The target is UPF0235 protein H7039_15400 from a Bryobacteraceae bacterium.

Target sequence: MVELLARLRLEGSLTLTLKVVPKSSCDEVIGFLDNGSLKVKVTAAPDKGKANAAVCALLASAFGVAQSKVELLRGLSSSTKQVRISA

Starting nanobody, numbered sequentially along the chain: QVQLQESGGGLEQPGGSLRLSCATSGVGFSIFNVGWYRQAPGKQRELVATFIVDDYEVYADFVEGRFTISRDNAKNTVYLQMNGLRPEDTAVYYCHALVIRGGGSSFRPYWGQGTQVTVSS

A model of the two together, with the target as the first chain:
């Protein structure tokens, strides 16, 4: 997280690959998997719009940015997603 | 257990001031981020101001220097001083903390219940 935050500030944006687990007991950033994906849990149901919105809200809060600064690039209907976070 | 308790909201006139407080418990030095978000009716929750890690402060553009985040570590309390209030600042203001867990590998968000700020003539 600290290294990602530093990179976001230095470069103005980050692109991350996520592994999303919906319908969890809590929202949480778990950590990186071996393949470099960032694992995240959200309480929202796996319905595309609900889980996608929850993921963007979680990442915005984790990186201290507005939710509009988190953009879902790929994986709208997939548990593997790509996002861009802008400073 | 991590608990966040907001206070200090209320009704104010345009140009007025309020100071919000967020008492934090159960978090100590395990906090990664702590700060303030707000949500107006029909809008998404948006960042107002936050501390990231120990001392890096982030403010939303709409703050325009009117609000100041601060904290008192002896009281485990984070403050938002709100000056030059405008009607568009009307919202529920939430304390937010991102807490480090799992021996430093995971991060969990916690939210307070919210405190209402209303700015009207």
């Amino acid at each position: 997280m600290v290294e990602l935050l530093a990179r976001l500030r230095l470069e103005g944006s980050l692109t991350l690959t996520l592994k999303v687990v919906p319908k969890s007991s809590c929202d949480e950033v778990i950590g990186f998997l071996d393949n470099g994906s960032l694992k995240v849990k959200v309480t929202a149901a796996p319905d595309k719009g609900k889980a996608n919105a929850a993921v963007c809200a979680l990442l915005a809060s984790a990186f201290g940015v507005a939710q509009s600064k988190v953009e879902l690039l790929r994986g709208l209907s997939s548990s593997t997603k790509q996002v861009r976070i802008s400073a | 257990q991590v608990q966040l308790q907001e206070s200090g909201g209320g009704l104010e006139q345009p140009g007025g001031s309020l100071r919000l407080s967020c008492a934090t418990s159960g978090v100590g030095f395990s906090i990664f981020n702590v700060g303030w978000y707000r949500q107006a009716p029909g809008k998404q929750r948006e960042l107002v101001a936050t501390f990231i890690v120990d001392d890096y402060e982030v403010y939303a553009d709409f703050v325009e220097g009117r609000f100041t985040i601060s904290r008192d570590n002896a009281k485990n309390t984070v403050y938002l001083q709100m000056n030059g209030l405008r009607p568009e600042d009307t919202a529920v203001y939430y304390c937010h903390a991102l807490v480090i867990r799992g021996g430093g590998s995971s991060f969990r968000p916690y939210w307070g219940q919210g405190t209402q700020v209303t700015v009207s003539s």

All structures and outcomes are computed predictions, and none has been tested experimentally.

## Design 1

The binder receives Y56->N/S106->D/R108->Y/P109->A. Y56 hydrogen-bonds to target R9, S106 and R108 engage target E28 by a hydrogen bond and a salt bridge, and P109 rests against target D27 and L58. These substitutions are predicted to weaken binding greatly, and the binder can no longer be placed reliably. Removing a positive charge and adding a negative one beside target E28 is a plausible cause.

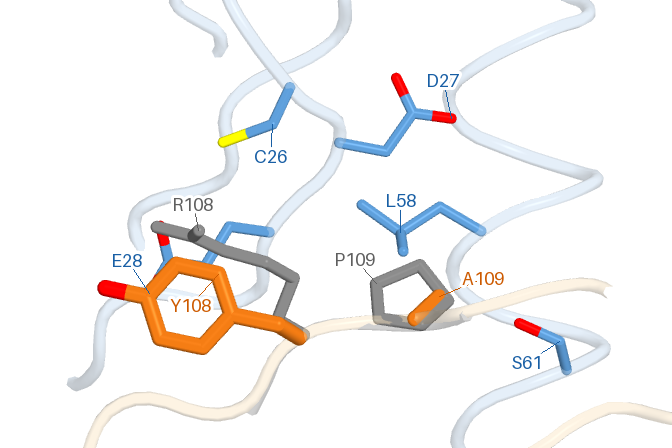
P109->A and R108->Y, overlaid on the earlier pose near target C26, D27, E28, L58 and S61, with old side chains gray, new ones orange and target residues blue. In every panel, a dashed line is a polar contact in that particular model; a bond that most other predictions lack is treated as absent in the text.

## Design 2

In N33->D/S105->D/F107->I/R108->Q, binder N33 hydrogen-bonds to the backbone of target S61 and A62, and S105 skims target V29 to G31. F107 lies against target M1 and V29, while R108 pairs with target E28. Following these substitutions, the binder is expected to bind much more weakly, and its pose is uncertain. The added aspartates may suit this acidic strand poorly.

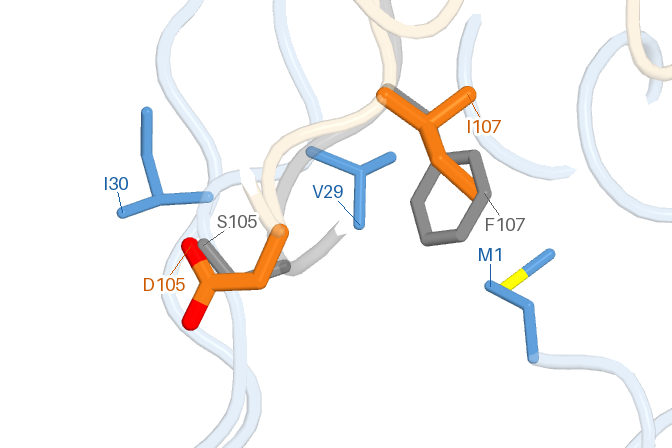
F107->I and S105->D, overlaid on the earlier pose near target M1, V29 and I30.

## Design 3

G103->S alters a CDR3 residue with no lasting target contact. In this variant, predicted recognition of the target is intact. The serine also stays clear of the interface, and the starting design is retained.

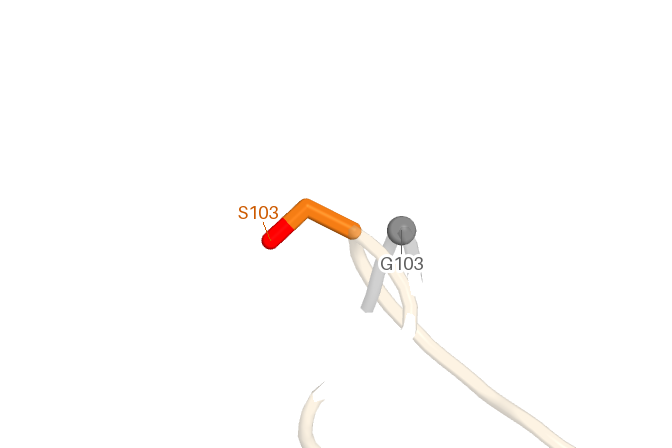
G103->S, with no target residue close enough to draw.

## Design 4

F107->V/R108->N replaces the binder residues that cover target M1 and V29 and target C26 and E28, respectively. The pair appears strongly unfavorable to predicted binding. No dependable pose emerges, perhaps because the shorter side chains give up both hydrophobic surface and the salt bridge.

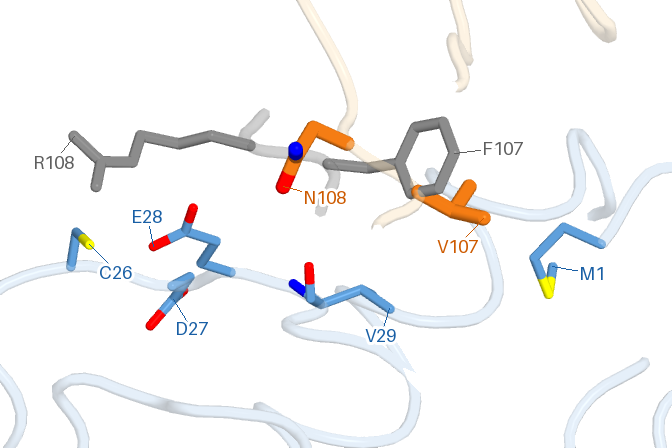
F107->V and R108->N near target M1 and C26 to V29.

## Design 5

N33->G/I52->D/V53->F/S105->F changes all three binder loops. N33 bonds to the target backbone, I52 leans on target L5, and V53 and S105 graze target V2 and V29 to G31, respectively. The set is predicted to weaken binding greatly, leaving the pose unresolved. Glycine cannot make the asparagine's side-chain bonds, and aspartate is probably a poor neighbor for leucine.

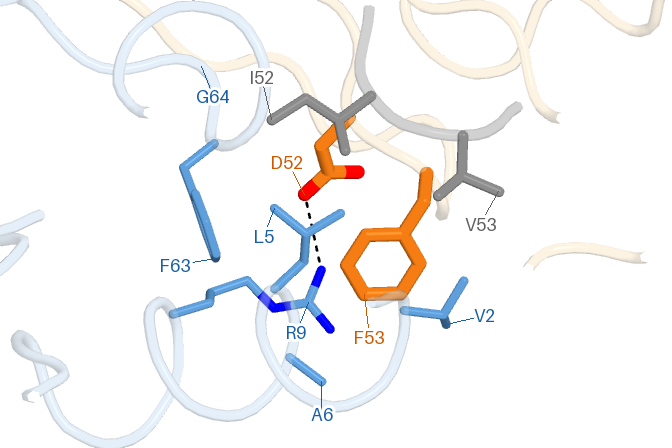
I52->D and V53->F near target V2, L5, A6, R9, F63 and G64.

## Design 6

H96->L/R108->N replaces the histidine against target S61 and the arginine paired with target E28. Following this change, modelled binding is much weaker, without a reliable placement. Loss of the salt bridge may again contribute, although the histidine could matter too.

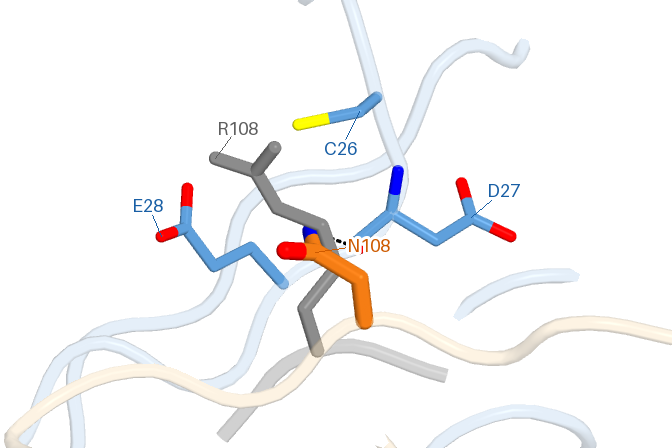
R108->N near target C26, D27 and E28.

## Design 7

In F32->Y/I52->V/R101->L/P109->N, binder F32 sits against target M1, V2 and L5, and I52 also meets that leucine. R101 brushes target E28, and P109 contacts target D27 and L58. Predicted recognition is far poorer in this variant, and its pose is uncertain. A hydroxyl at position 32 may suit the nonpolar patch badly, but no substitution is isolated.

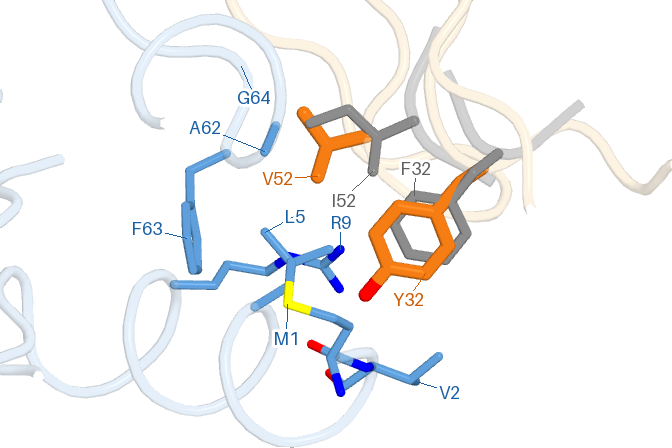
F32->Y and I52->V near target M1, V2, L5, R9 and A62 to G64.

## Design 8

R101->K/R108->K exchanges two binder arginines, the first at the fringe of target E28 and the second salt-bridged to it. The exchange seems unfavorable to predicted binding, and no trustworthy pose results. Since charge is conserved, arginine's flat, hydrogen-bonding guanidinium group may matter, most plausibly at position 108.

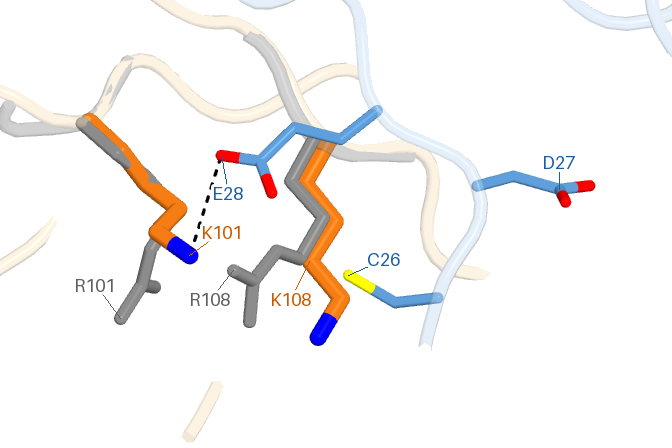
R108->K and R101->K near target C26, D27 and E28.

## Design 9

F32->H replaces only the binder ring that lies against target M1, V2 and L5. It is predicted to weaken binding, and the binder's position becomes uncertain. The smaller, more polar ring probably matches this hydrophobic patch less well.

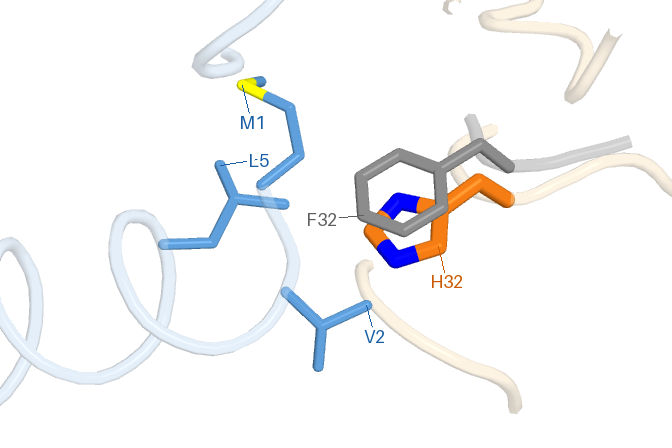
F32->H near target M1, V2 and L5.

## Design 10

V58->T alters a CDR2 residue that lightly contacts target R9 and G64. Following this substitution, the binder is expected to bind more strongly, and it becomes the best design so far. T58 only grazes target G64 here, but it offers a hydroxyl to the exposed backbone with little change in shape, which may explain the gain.

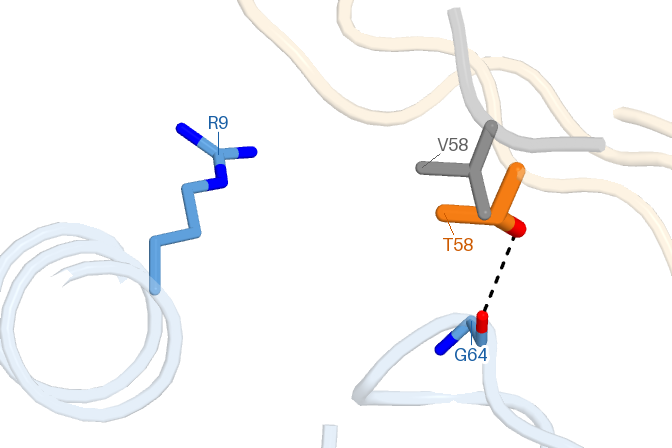
V58->T near target R9 and G64.

## Design 11

I52->V/V53->N is added to the T58 design, where I52 rests on target L5 and V53 skims target V2 and R9. Predicted recognition is better, and both substitutions are kept. V52 preserves the contact with target L5, while N53 brushes target V2 and L5. These small shifts do not clearly explain the improvement.

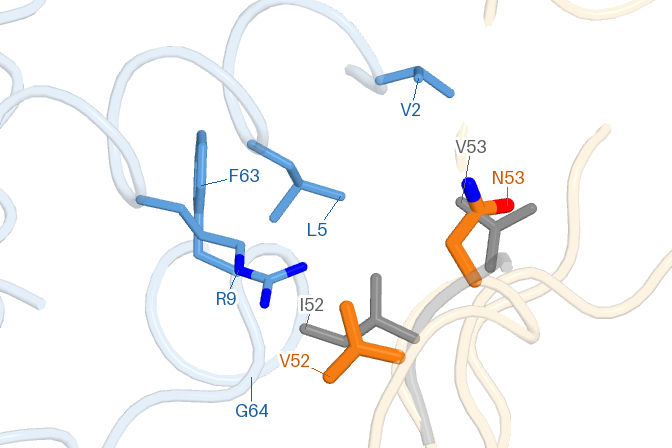
I52->V and V53->N near target V2, L5, R9, F63 and G64.

## Design 12

D55->T/T58->I replaces residues that, in the best design so far, form a salt bridge with target R9 and a hydrogen bond to the backbone of target G64. The pair appears highly unfavorable to predicted binding. T55 leaves the interface, I58 only grazes target R9, and binder N33 loses its bond to target S61. Framework Y37 and L47 gain contacts with target A60 and G64, which apparently cannot offset the lost polar interactions.

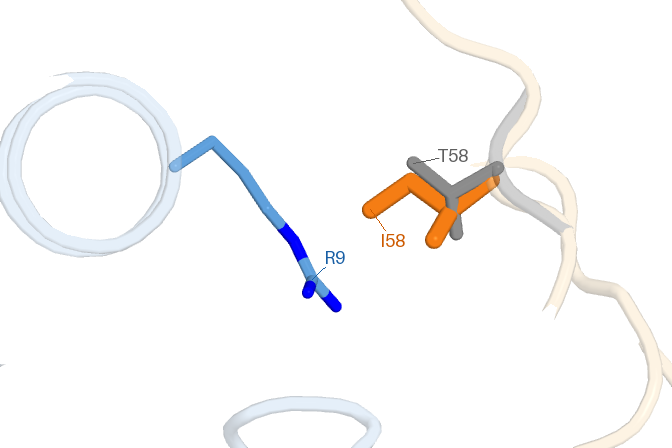
T58->I near target R9, with the old binder overlaid on the new pose.

## Design 13

L98->I changes the CDR3 residue resting on target A62. It is predicted to strengthen binding and is carried forward. I98 meets both target S61 and A62, although binder F107 loses its side-chain contact with target V29. Branching nearer the backbone probably fits this part of the helix more closely.

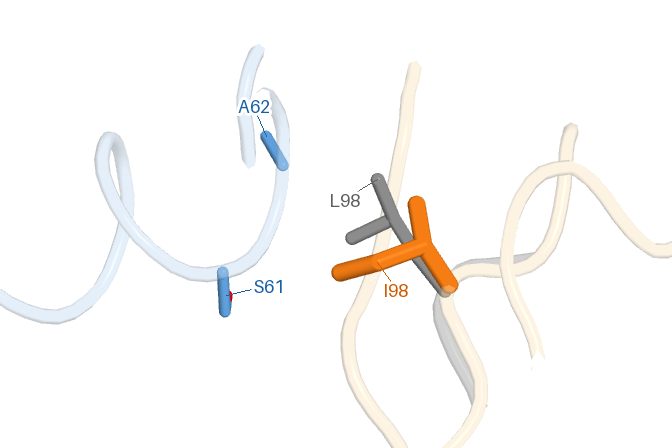
L98->I near target S61 and A62.

## Design 14

V34->I/P109->Q changes a binder valine away from the interface and the proline against target D27 and L58. Following these substitutions, modelled binding is weaker, so the I98 design stands. Q109 hydrogen-bonds to target D27 and S61 and pairs its backbone with D27, but binder T58 loses its bond to target G64. The larger I34 may disturb the binder's fold, though its effect is not isolated.

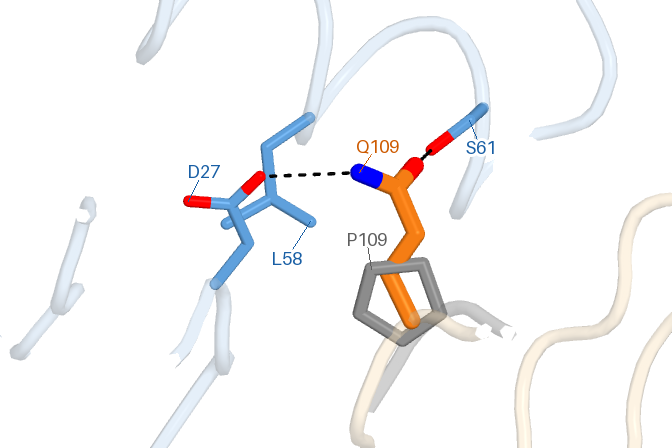
P109->Q near target D27, L58 and S61.

## Design 15

F29->G/E57->I/I100->E/P109->Q combines the same proline replacement with changes at three binder positions that make no persistent contact. Predicted recognition is better, and all four are kept. Q109 again bonds to target D27 and S61, now also lying against D27 as well as L58, while binder L47 loses contact with target V65. Unlike proline, glutamine has backbone and side-chain hydrogen-bond donors, which may help. Given design 14, however, the accompanying substitutions also seem to matter.

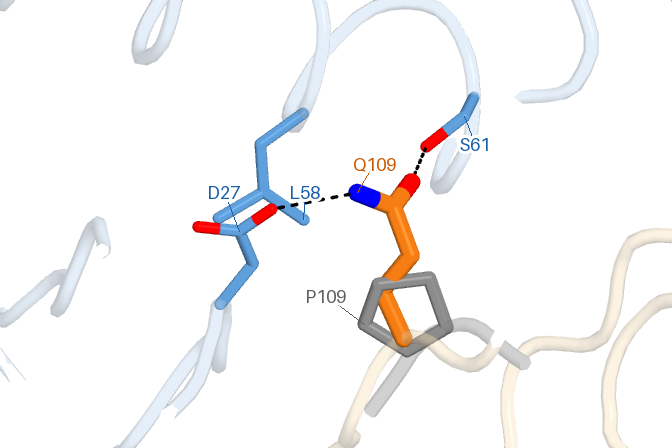
P109->Q near target D27, L58 and S61.

## Design 16

Y56->R/F107->W replaces the binder rings against target R9 and M1. Placed in the best design so far, the pair seems unfavorable to predicted binding. W107 keeps the backbone bond to target V29 and spreads across target M1, V29 and A62, while binder D54 gains a salt bridge with target R9 and N53 settles against target L5. However, R56 sits close to that same target arginine, and repulsion may outweigh the gains.

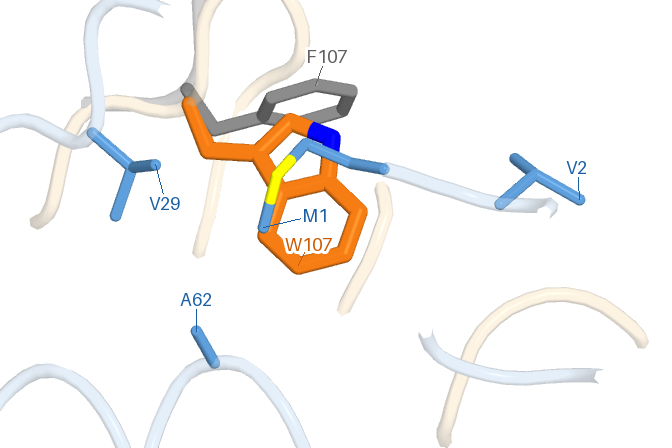
F107->W near target M1, V2, V29 and A62.

## Design 17

In F32->M/S105->D/S106->H/F107->Y, binder F32 contacts target M1 and L5, S105 skims target V29 to G31, S106 bonds to target E28, and F107 meets target M1. The set is predicted to weaken binding greatly. The contacts largely persist, with M32 also reaching target A62, so they do not explain the decline. Added polarity near target M1 or negative charge near target E28 could contribute.

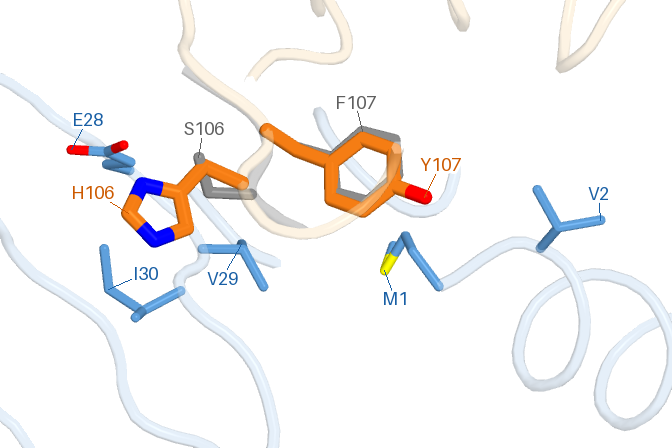
F107->Y and S106->H near target M1, V2 and E28 to I30.

## Design 18

S30->R/G104->T alters two binder loop residues without lasting target contacts. Following these substitutions, the binder is expected to bind more strongly, and both are kept. R30 just reaches target V2 and T104 stays clear, so direct contacts offer little explanation.

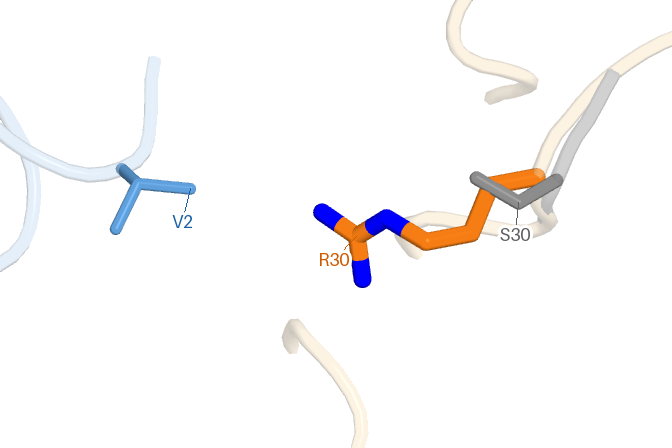
S30->R near target V2.

## Overall result

Design 18 is the best overall, with far better predicted binding than the start and a confidently modelled interface. It carries F29->G/S30->R/I52->V/V53->N/E57->I/V58->T/L98->I/I100->E/G104->T/P109->Q.

Final sequence: QVQLQESGGGLEQPGGSLRLSCATSGVGGRIFNVGWYRQAPGKQRELVATFVNDDYITYADFVEGRFTISRDNAKNTVYLQMNGLRPEDTAVYYCHAIVERGGTSSFRQYWGQGTQVTVSS

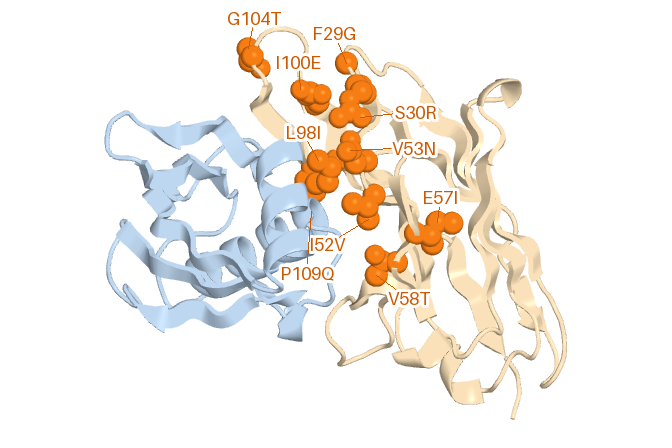
The final complex, with the target pale blue, the binder pale orange and side chains that differ from the start as orange spheres.

The predictions favor nonpolar cover for target M1 and L5, supplied by binder F32, V52 and F107. Around target S61 to G64, they favor a branched I98 beside H96, with N33 and T58 bonding to the target backbone. Along target C26 to I30, they favor R108 and S106 engaging E28, with the backbones of F107 and Q109 pairing with the strand. Q109 also bonds to target D27 and S61, though it accompanies a gain in only one of two settings. Target R9 appears suited by binder Y56 and a nearby aspartate.

The predictions disfavor a more polar ring at binder position 32, positive charge facing target R9, acidic residues at binder positions 105 and 106, and replacement of R108, even by lysine. Of these, only F32->H is tested alone, so the rest are inferences from combined substitutions.